The target is a bacterial RNA polymerase sigma subunit, or possibly one domain of it. Sigma subunits direct the polymerase to promoters. The binding site is mostly helical, with aromatic and aliphatic side chains bordered by lysines and acidic residues.

Target sequence: MVALRRVDKKKFKELTYPHLEFLYNVALKYSGKRYDAEDLVQETMFTAYSKFQQLRDDKSCRAWLFTILRNHFLKERKQLLRRPYLDDGTSYLDYVKDEKSSGFVDRLVERDANKKLHQVLAKISEKFQSPLILYYMEEMTYQEIAEYLDIPIGTVMSRLARGKSYLKKGLLQSSSRKMSKGKIVQMIGLKM

The starting design is a helical minibinder of 82 residues: MSEEARERLRELRRKERSISRRMDTAPPEQLLDELTEAGAAFLDLKAEHGDIDTSVFIKLKKYVREALIGWEEEQARKRRGQ

The predicted pose of the binder on its target:
């Protein structure tokens, strides 16, 4: 079989490369770990290139890339969730050995000074993670989030409310002796 | 593994070696273009043939990490040059 479905390489680059930072930001917040975030973005870009002819509207490229990334994340998380984790306020993971990561993800992590927030967020169920990431950290509207996640806007609002509660609980448990509730609320950027 | 799959895998290994030799000298954006294409070709090959050697893919992912560093440095330099 000939690879007849030639990707328009110029158009692919023009439409997708501007979103690489967005993809890394989302991936890091999903996974909380540099290697996992790097893997998600890499797999997303490879899949996007292979399936580029499926993109119907150039203006939808960012949402389309997000969908590919989220699907990869959900597949990986499904494997991990086969061993339930008790939520006693501690991380279930000790660690994979940290190999040399790319400097790109390291720079993004350093710009996001609150590494503890990312770690707590990574432990929350995906249905709450996605709205939290898109709303507070990518500053999307409720309507945009509803479209990205393909859920009703009312579901977006209820998941955000519950997600904020889970995130606050996780932050208080992991830092209860050193940080006030008011500082944690400020740290997660609750909208007035 | 079929002869078609072996030939496509050899082509990917040749591409990987060519990219490896140019990692320090080629423009980062050109490397990213080539790496993205090669990675996608590997995924297509694996979807079609299943049980194939993944060592070239591991190397391609490592090179993507390195090329992204260079690419981001170029983007930062362009912003400062404004």
């Amino acid at each position: 079989m000939v690879a007849l479905r030639r990707v328009d390489k110029k158009k692919f680059k023009e439409l997708t490369y501007p979103h690489l930072e967005f993809l890394y930001n989302v991936a890091l917040k999903y996974s909380g770990k540099r290697y996992d975030a790097e893997d998600l973005v890499q797999e997303t870009m490879f899949t996007a290139y292979s399936k580029f002819q499926q993109l119907r509207d150039d203006k939808s490229c960012r949402a389309w890339l997000f969908t590919i990334l989220r699907n990869h994340f959900l597949k990986e998380r499904k494997q991990l969730l086969r061993r339930p984790y008790l939520d006693d306020g501690t991380s279930y993971l000790d660690y994979v050995k940290d190999e040399k990561s790319s400097g790109f993800v390291d720079r993004l992590v350093e710009r996001d000074a609150n590494k503890k927030l990312h770690q707590v967020l990574a432990k929350i169920s995906e249905k709450f993670q996605s709205p939290l990431i898109l709303y507070y950290m990518e500053e999307m509207t409720y309507q945009e989030i509803a479209e990205y996640l393909d859920i009703p806007i009312g579901t977006v609002m209820s998941r955000l409310a519950r997600g904020k509660s889970y995130l606050k609980k996780g932050l208080l448990q992991s830092s209860s002796r050193k940080m006030s509730k008011g500082k944690i609320v400020q740290m997660i950027g609750l909208k007035m | 593994m079929s002869e078609e799959a072996r030939e496509r895998l050899r082509e990917l290994r040749r591409k990987e070696r060519s990219i490896s030799r140019r990692m320090d000298t080629a423009p980062p954006e050109q490397l990213l273009d080539e790496l993205t294409e090669a990675g996608a070709a590997f995924l297509d090959l694996k979807a079609e043939h299943g049980d194939i050697d993944t060592s070239v893919f591991i190397k391609l992912k490592k090179y993507v990490r390195e090329a992204l560093i260079g690419w981001e440095e170029e983007q930062a330099r362009k912003r400062r040059g404004q």

All structures and outcomes here are computed, not measured. Each variant is built on and compared with the template, the best design so far. Mutations always refer to the binder.

## Positions 32 and 39

Problem: On binder helix 2, Leu32 rests against target Tyr17, and Gly39 grazes target Phe46. What do Leu32Trp and Gly39Ile do?

Solution: Predicted affinity falls sharply, and no reliable complex emerges. Both mutations add bulk, which may hold the helix away from the target's rings.

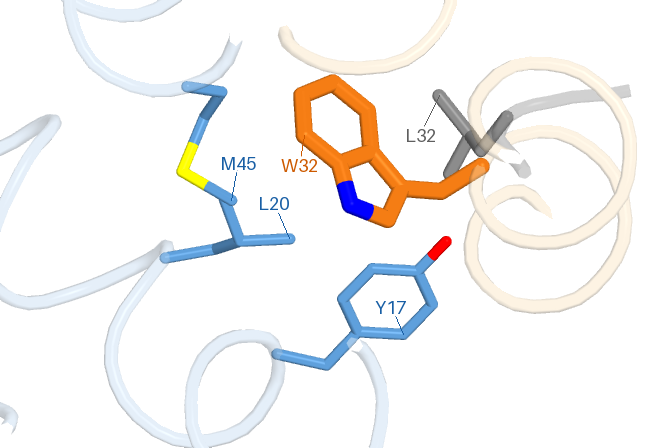
Leu32Trp near target Tyr17, Leu20 and Met45, with the old side chain gray, the new one orange and target residues blue. In every panel, a dashed line is a polar contact in that particular model; a bond that most other predictions lack is treated as absent in the text.

## Positions 40 and 43

Problem: Binder Ala40 sits against target Tyr49 and Ser50, and Leu43 against target Phe46. How do Ala40Val and Leu43His fare?

Solution: The variant comes out far behind in the prediction, without a dependable pose. Branched valine may crowd its neighbors, while histidine puts polar atoms into a hydrophobic contact.

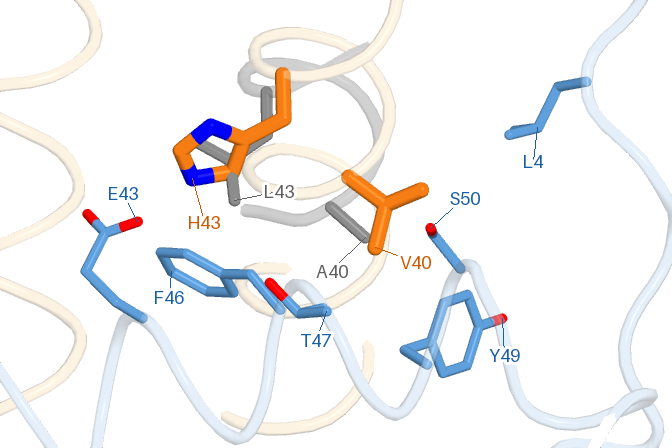
Ala40Val and Leu43His beside target Phe46, Tyr49 and Ser50.

## Leucine at 40, glutamine at 44

Problem: A turn beyond Ala40, binder Asp44 hydrogen-bonds to target Ser50. What follows from Ala40Leu with Asp44Gln?

Solution: Binding is predicted to be much weaker. The binder's placement is uncertain, perhaps because leucine cannot fit beside target Tyr49, though the two effects are not separated.

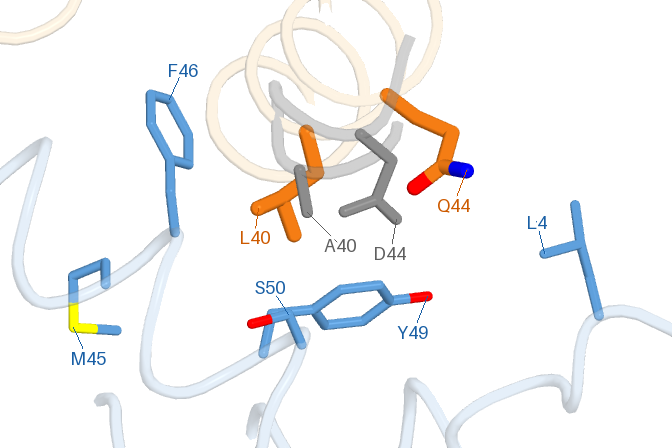
Ala40Leu and Asp44Gln near target Leu4, Phe46, Tyr49 and Ser50.

## Valine at 40, glutamate at 44

Problem: Ala40Val and Asp44Glu alter the same contacts with target Tyr49 and Ser50 but keep the negative charge. What is the result?

Solution: This pair is far inferior by the score and yields no trustworthy pose. Keeping the charge is not enough, and crowding at position 40 is again plausible.

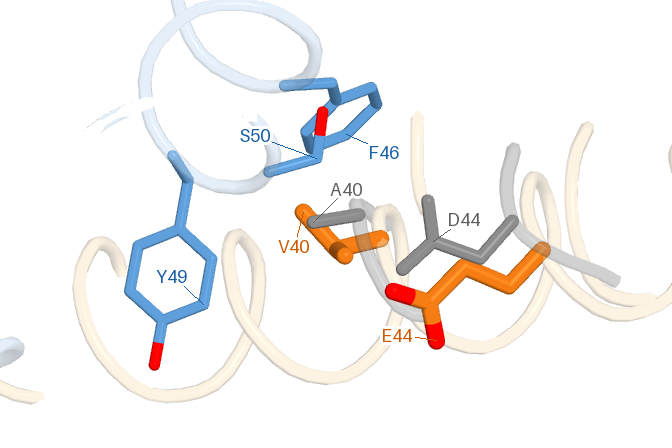
Ala40Val and Asp44Glu with target Phe46, Tyr49 and Ser50.

## Positions 37 and 44

Problem: Binder Glu37 forms a salt bridge with target Lys9 and leans on target Tyr49, while Asp44 bonds to target Ser50. What about Glu37Ser and Asp44Ser?

Solution: Predicted affinity falls, and the pose is uncertain. Serine is short and neutral, so it probably cannot replace glutamate's reach or charge.

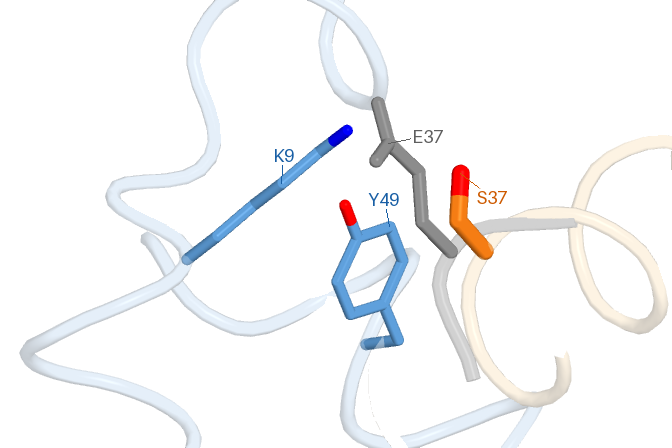
Glu37Ser beside target Lys9 and Tyr49.

## Positions 44 and 61

Problem: On binder helix 3, Lys61 pairs with target Asp39 and Glu43, and meets target Gln42 through packing and a backbone hydrogen bond. What if Lys61Asn joins Asp44Lys, a charge reversal beside target Ser50?

Solution: The combination is computed to be strongly unfavorable. No clear binding mode appears, possibly because asparagine leaves the target's acids without their positive partner.

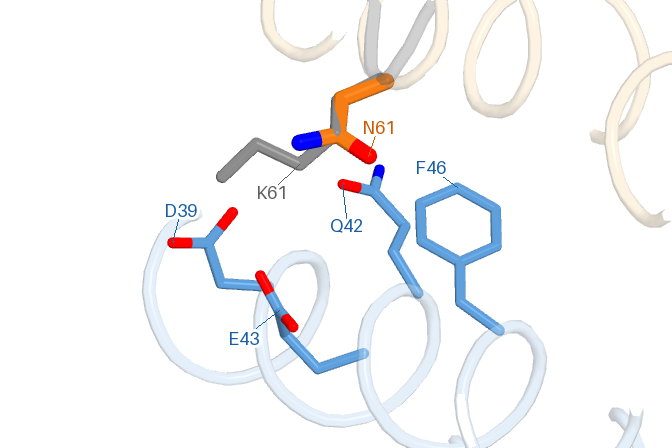
Lys61Asn, laid onto the template's pose, near target Asp39, Gln42 and Glu43.

## Positions 37 and 68

Problem: Binder Leu68 touches target Tyr24, and Glu37 pairs with target Lys9. How do Glu37His and Leu68Ser compare?

Solution: They come out far behind in the prediction, with no settled pose. Giving up a salt bridge and a hydrophobic contact together is the likely cost.

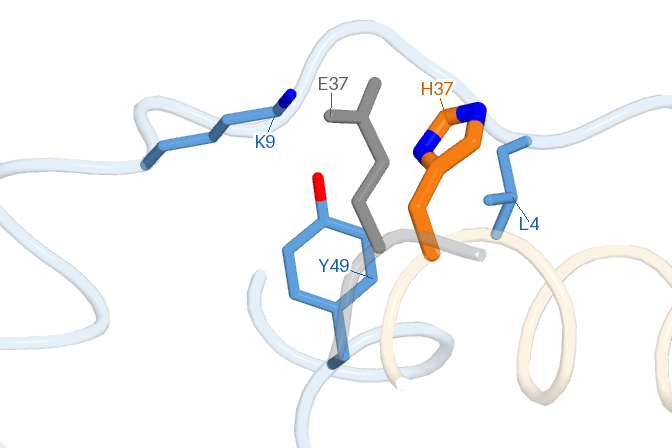
Glu37His near target Leu4, Lys9 and Tyr49.

## Positions 32 and 69

Problem: Binder Leu32 contacts target Tyr17, while Ile69 lies against target Ser102 and Gly103. What do Leu32Glu and Ile69Val bring?

Solution: The variant is predicted to bind much more weakly and cannot be placed reliably. Burying a charge against tyrosine may be costly, and valine offers less packing surface.

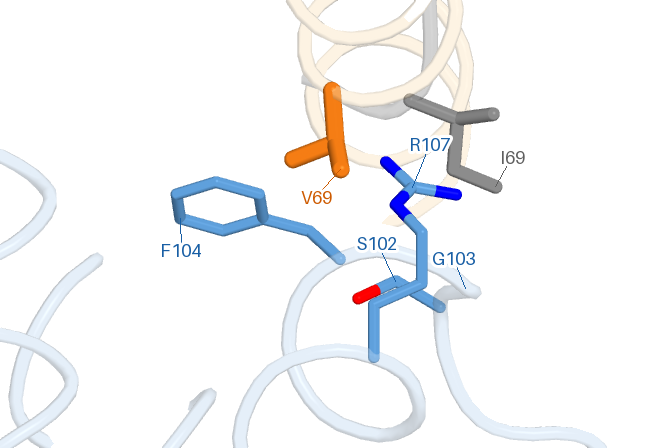
Ile69Val, laid onto the template's pose, near target Ser102, Gly103 and Phe104.

## Positions 35 and 61

Problem: Binder Leu35 only brushes target Phe46, whereas Lys61 bridges target Asp39 and Glu43. Where do Leu35Phe and Lys61His lead?

Solution: Predicted affinity drops steeply, leaving no convincing complex. Histidine, shorter and mostly neutral, probably serves the acids poorly, and phenylalanine may add crowding.

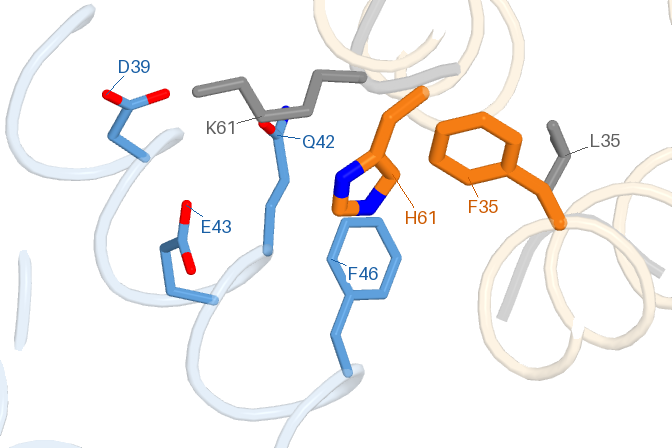
Lys61His and Leu35Phe, laid onto the template's pose, with target Asp39, Glu43 and Phe46.

## Positions 44 and 68

Problem: Binder Asp44 bonds to target Ser50, and Leu68 meets target Tyr24. What happens with Asp44Gln and Leu68Phe?

Solution: This variant is predicted to bind far more tightly, and both mutations enter the template. Phe68 settles against target Leu20, while Gln44 loses the hydrogen bond and just reaches target Leu4. The ring may fill the hydrophobic surface better, although neither mutation is tested alone. Since Gln44 is tolerated here, Ala40Leu looks the likelier problem in their earlier pairing.

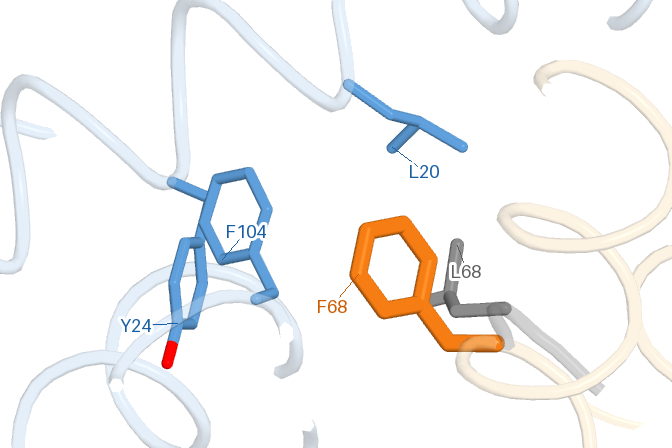
Leu68Phe among target Leu20, Tyr24 and Phe104.

## Positions 61 and 79

Problem: Binder Lys61 still pairs with target Asp39 and Glu43, while Arg79 has no stable partner. How do Lys61Arg and Arg79Ser fare?

Solution: They are far inferior by the score, and the pose is unresolved. Arginine keeps the charge, so shape may matter at 61, though serine could also weaken the helix.

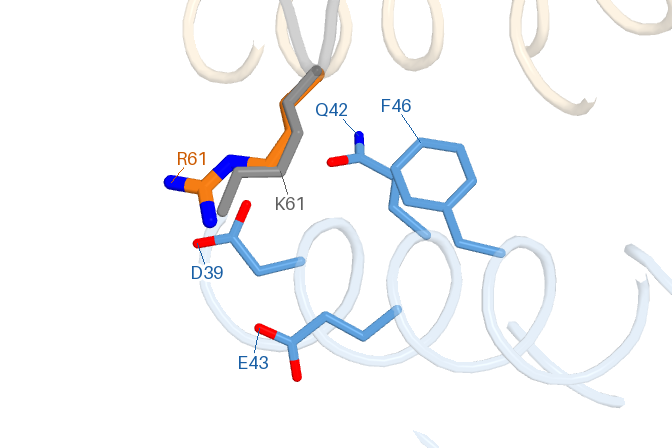
Lys61Arg beside target Asp39, Gln42, Glu43 and Phe46.

## Positions 37 and 65

Problem: Binder Glu37 engages target Lys9 and Tyr49, and Arg65 lies against target Glu38. What do Glu37Tyr and Arg65Ser change?

Solution: Predicted affinity falls a long way. Tyr37 keeps the contact with target Tyr49 but loses the salt bridge, and Ser65 hydrogen-bonds to target Glu38. Neutral contacts seem a poor substitute for complementary charges.

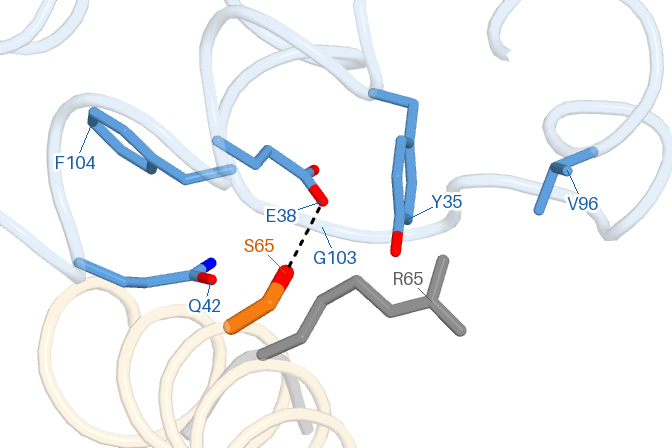
Arg65Ser near target Tyr35, Glu38 and Gln42.

## Positions 37 and 40

Problem: Binder Ala40 now nestles against target Phe46 and Tyr49, and Glu37 pairs with target Lys9. What about Glu37Met with Ala40Ile?

Solution: The pair is computed to be highly unfavorable and gives no credible pose. A lost charge and excess bulk could both contribute.

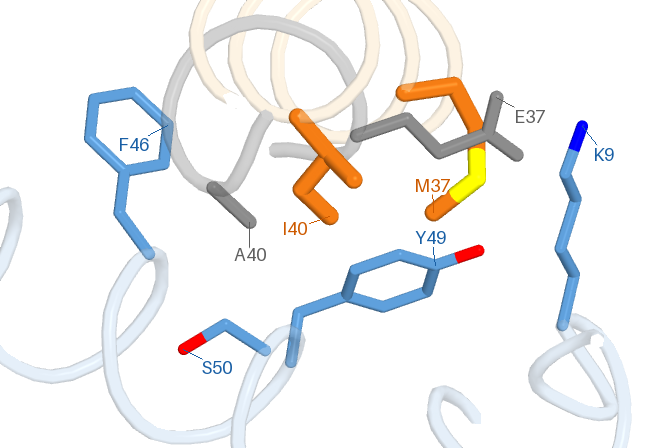
Glu37Met and Ala40Ile with target Lys9, Phe46 and Tyr49.

## Positions 30 and 72

Problem: Binder Gln30 makes no lasting target contact, and Glu72 touches target Phe104. What follows from Gln30Glu and Glu72Leu?

Solution: The variant comes out ahead in the prediction and becomes the template. The pose shifts, with Leu72 against target Glu21 and Tyr24, while Glu30 remains unpartnered. Binder Thr36 gains target Met45, and Arg65 adds a hydrogen bond to target Tyr35 and a salt bridge to target Asp39. Leucine plausibly suits a spot beside a ring and an acid better than glutamate would, but its contribution is not isolated.

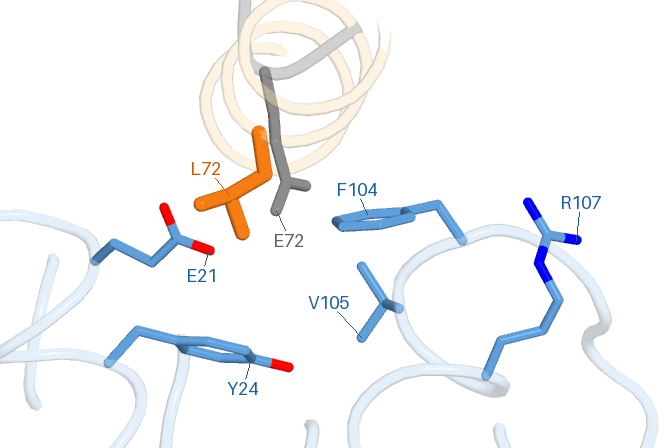
Glu72Leu near target Glu21, Tyr24 and Phe104.

## Positions 48 and 71

Problem: Binder Trp71 covers target Tyr17 and Leu20, while Glu48 skims target Met1. How do Glu48Leu and Trp71Asn compare?

Solution: Binding is predicted to be far weaker. Asn71 hardly reaches target Leu20, and Leu48 only grazes target Val2. Despite new contacts from binder Leu72 and Gln75, Arg65 loses its bridge to target Asp39 and Ile69 leaves target Glu38. Removing tryptophan's broad hydrophobic face is the likely cause.

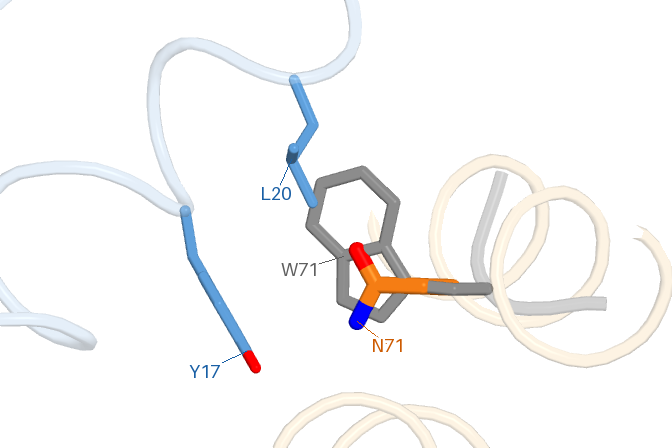
Trp71Asn beside target Tyr17 and Leu20.

## Positions 29 and 68

Problem: Binder Glu29 pairs with target Lys13 and touches target Tyr17, while Phe68 sits among target Leu20, Tyr24 and Val41. What do Glu29His and Phe68Tyr do?

Solution: Predicted affinity falls sharply. His29 loses steady contact, Tyr68 meets target Leu20 and Met45, and binder Asp33 and Thr36 shed contacts. The missing salt bridge and a hydroxyl in nonpolar surroundings may both count.

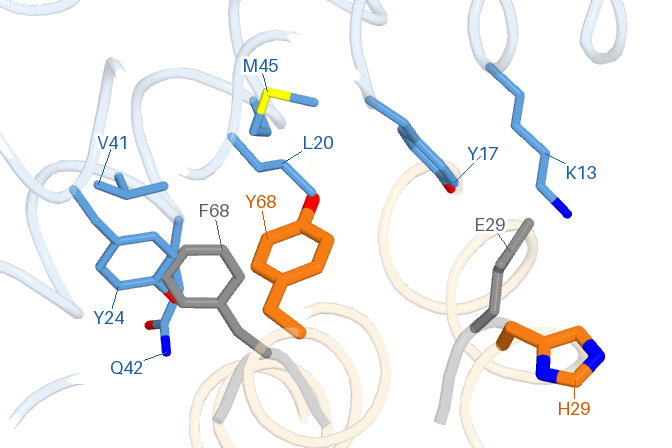
Phe68Tyr and Glu29His with target Lys13, Leu20, Tyr24 and Met45.

## Positions 40 and 57

Problem: Binder Ala40 and Phe57 both press on target Phe46. What happens with Ala40Asn and Phe57His?

Solution: The variant is far inferior by the score, with no reliable placement. Both side chains are more polar, which probably suits this aromatic patch poorly.

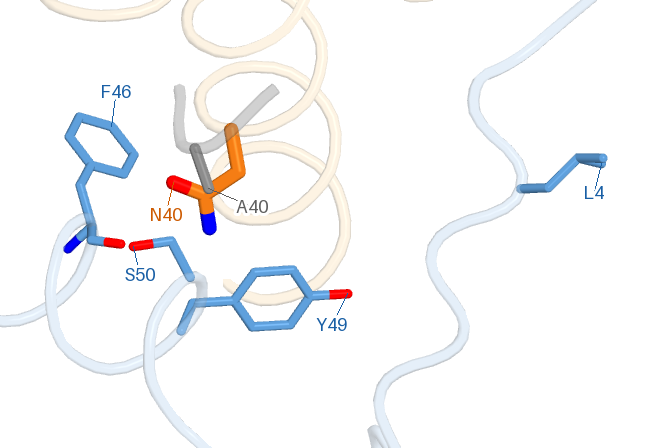
Ala40Asn near target Phe46, Tyr49 and Ser50.

## What this target wants

The best design carries Gln30Glu, Asp44Gln, Leu68Phe and Glu72Leu, and is predicted to bind far more tightly than the start, with a confidently modelled interface.

Final sequence: MSEEARERLRELRRKERSISRRMDTAPPEELLDELTEAGAAFLQLKAEHGDIDTSVFIKLKKYVREAFIGWLEEQARKRRGQ

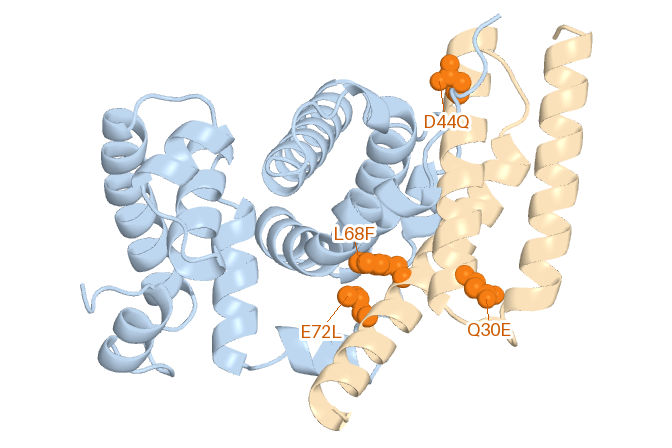
The final complex, with the target pale blue, the binder pale orange and side chains that differ from the start as orange spheres.

The predictions favor a hydrophobic face across binder helices 2 and 3. Leu32, Phe68, Trp71 and Leu72 cover the patch around target Tyr17, Leu20 and Tyr24. Leu43, Phe57, Val64 and a small Ala40 surround target Phe46. Complementary charges border this face: binder Glu29, Asp33 and Glu37 meet target Lys13 and Lys9, while binder Lys61 and Arg65 meet target Glu38, Asp39 and Glu43.

Because the mutations come in pairs, advice on single positions remains an inference. The predictions argue against enlarging Ala40, removing the bordering charges, replacing Lys61 even with arginine, or putting polar groups at positions 32, 43, 57, 68 and 71. They favor phenylalanine at 68 and leucine at 72, with those charge pairs kept intact.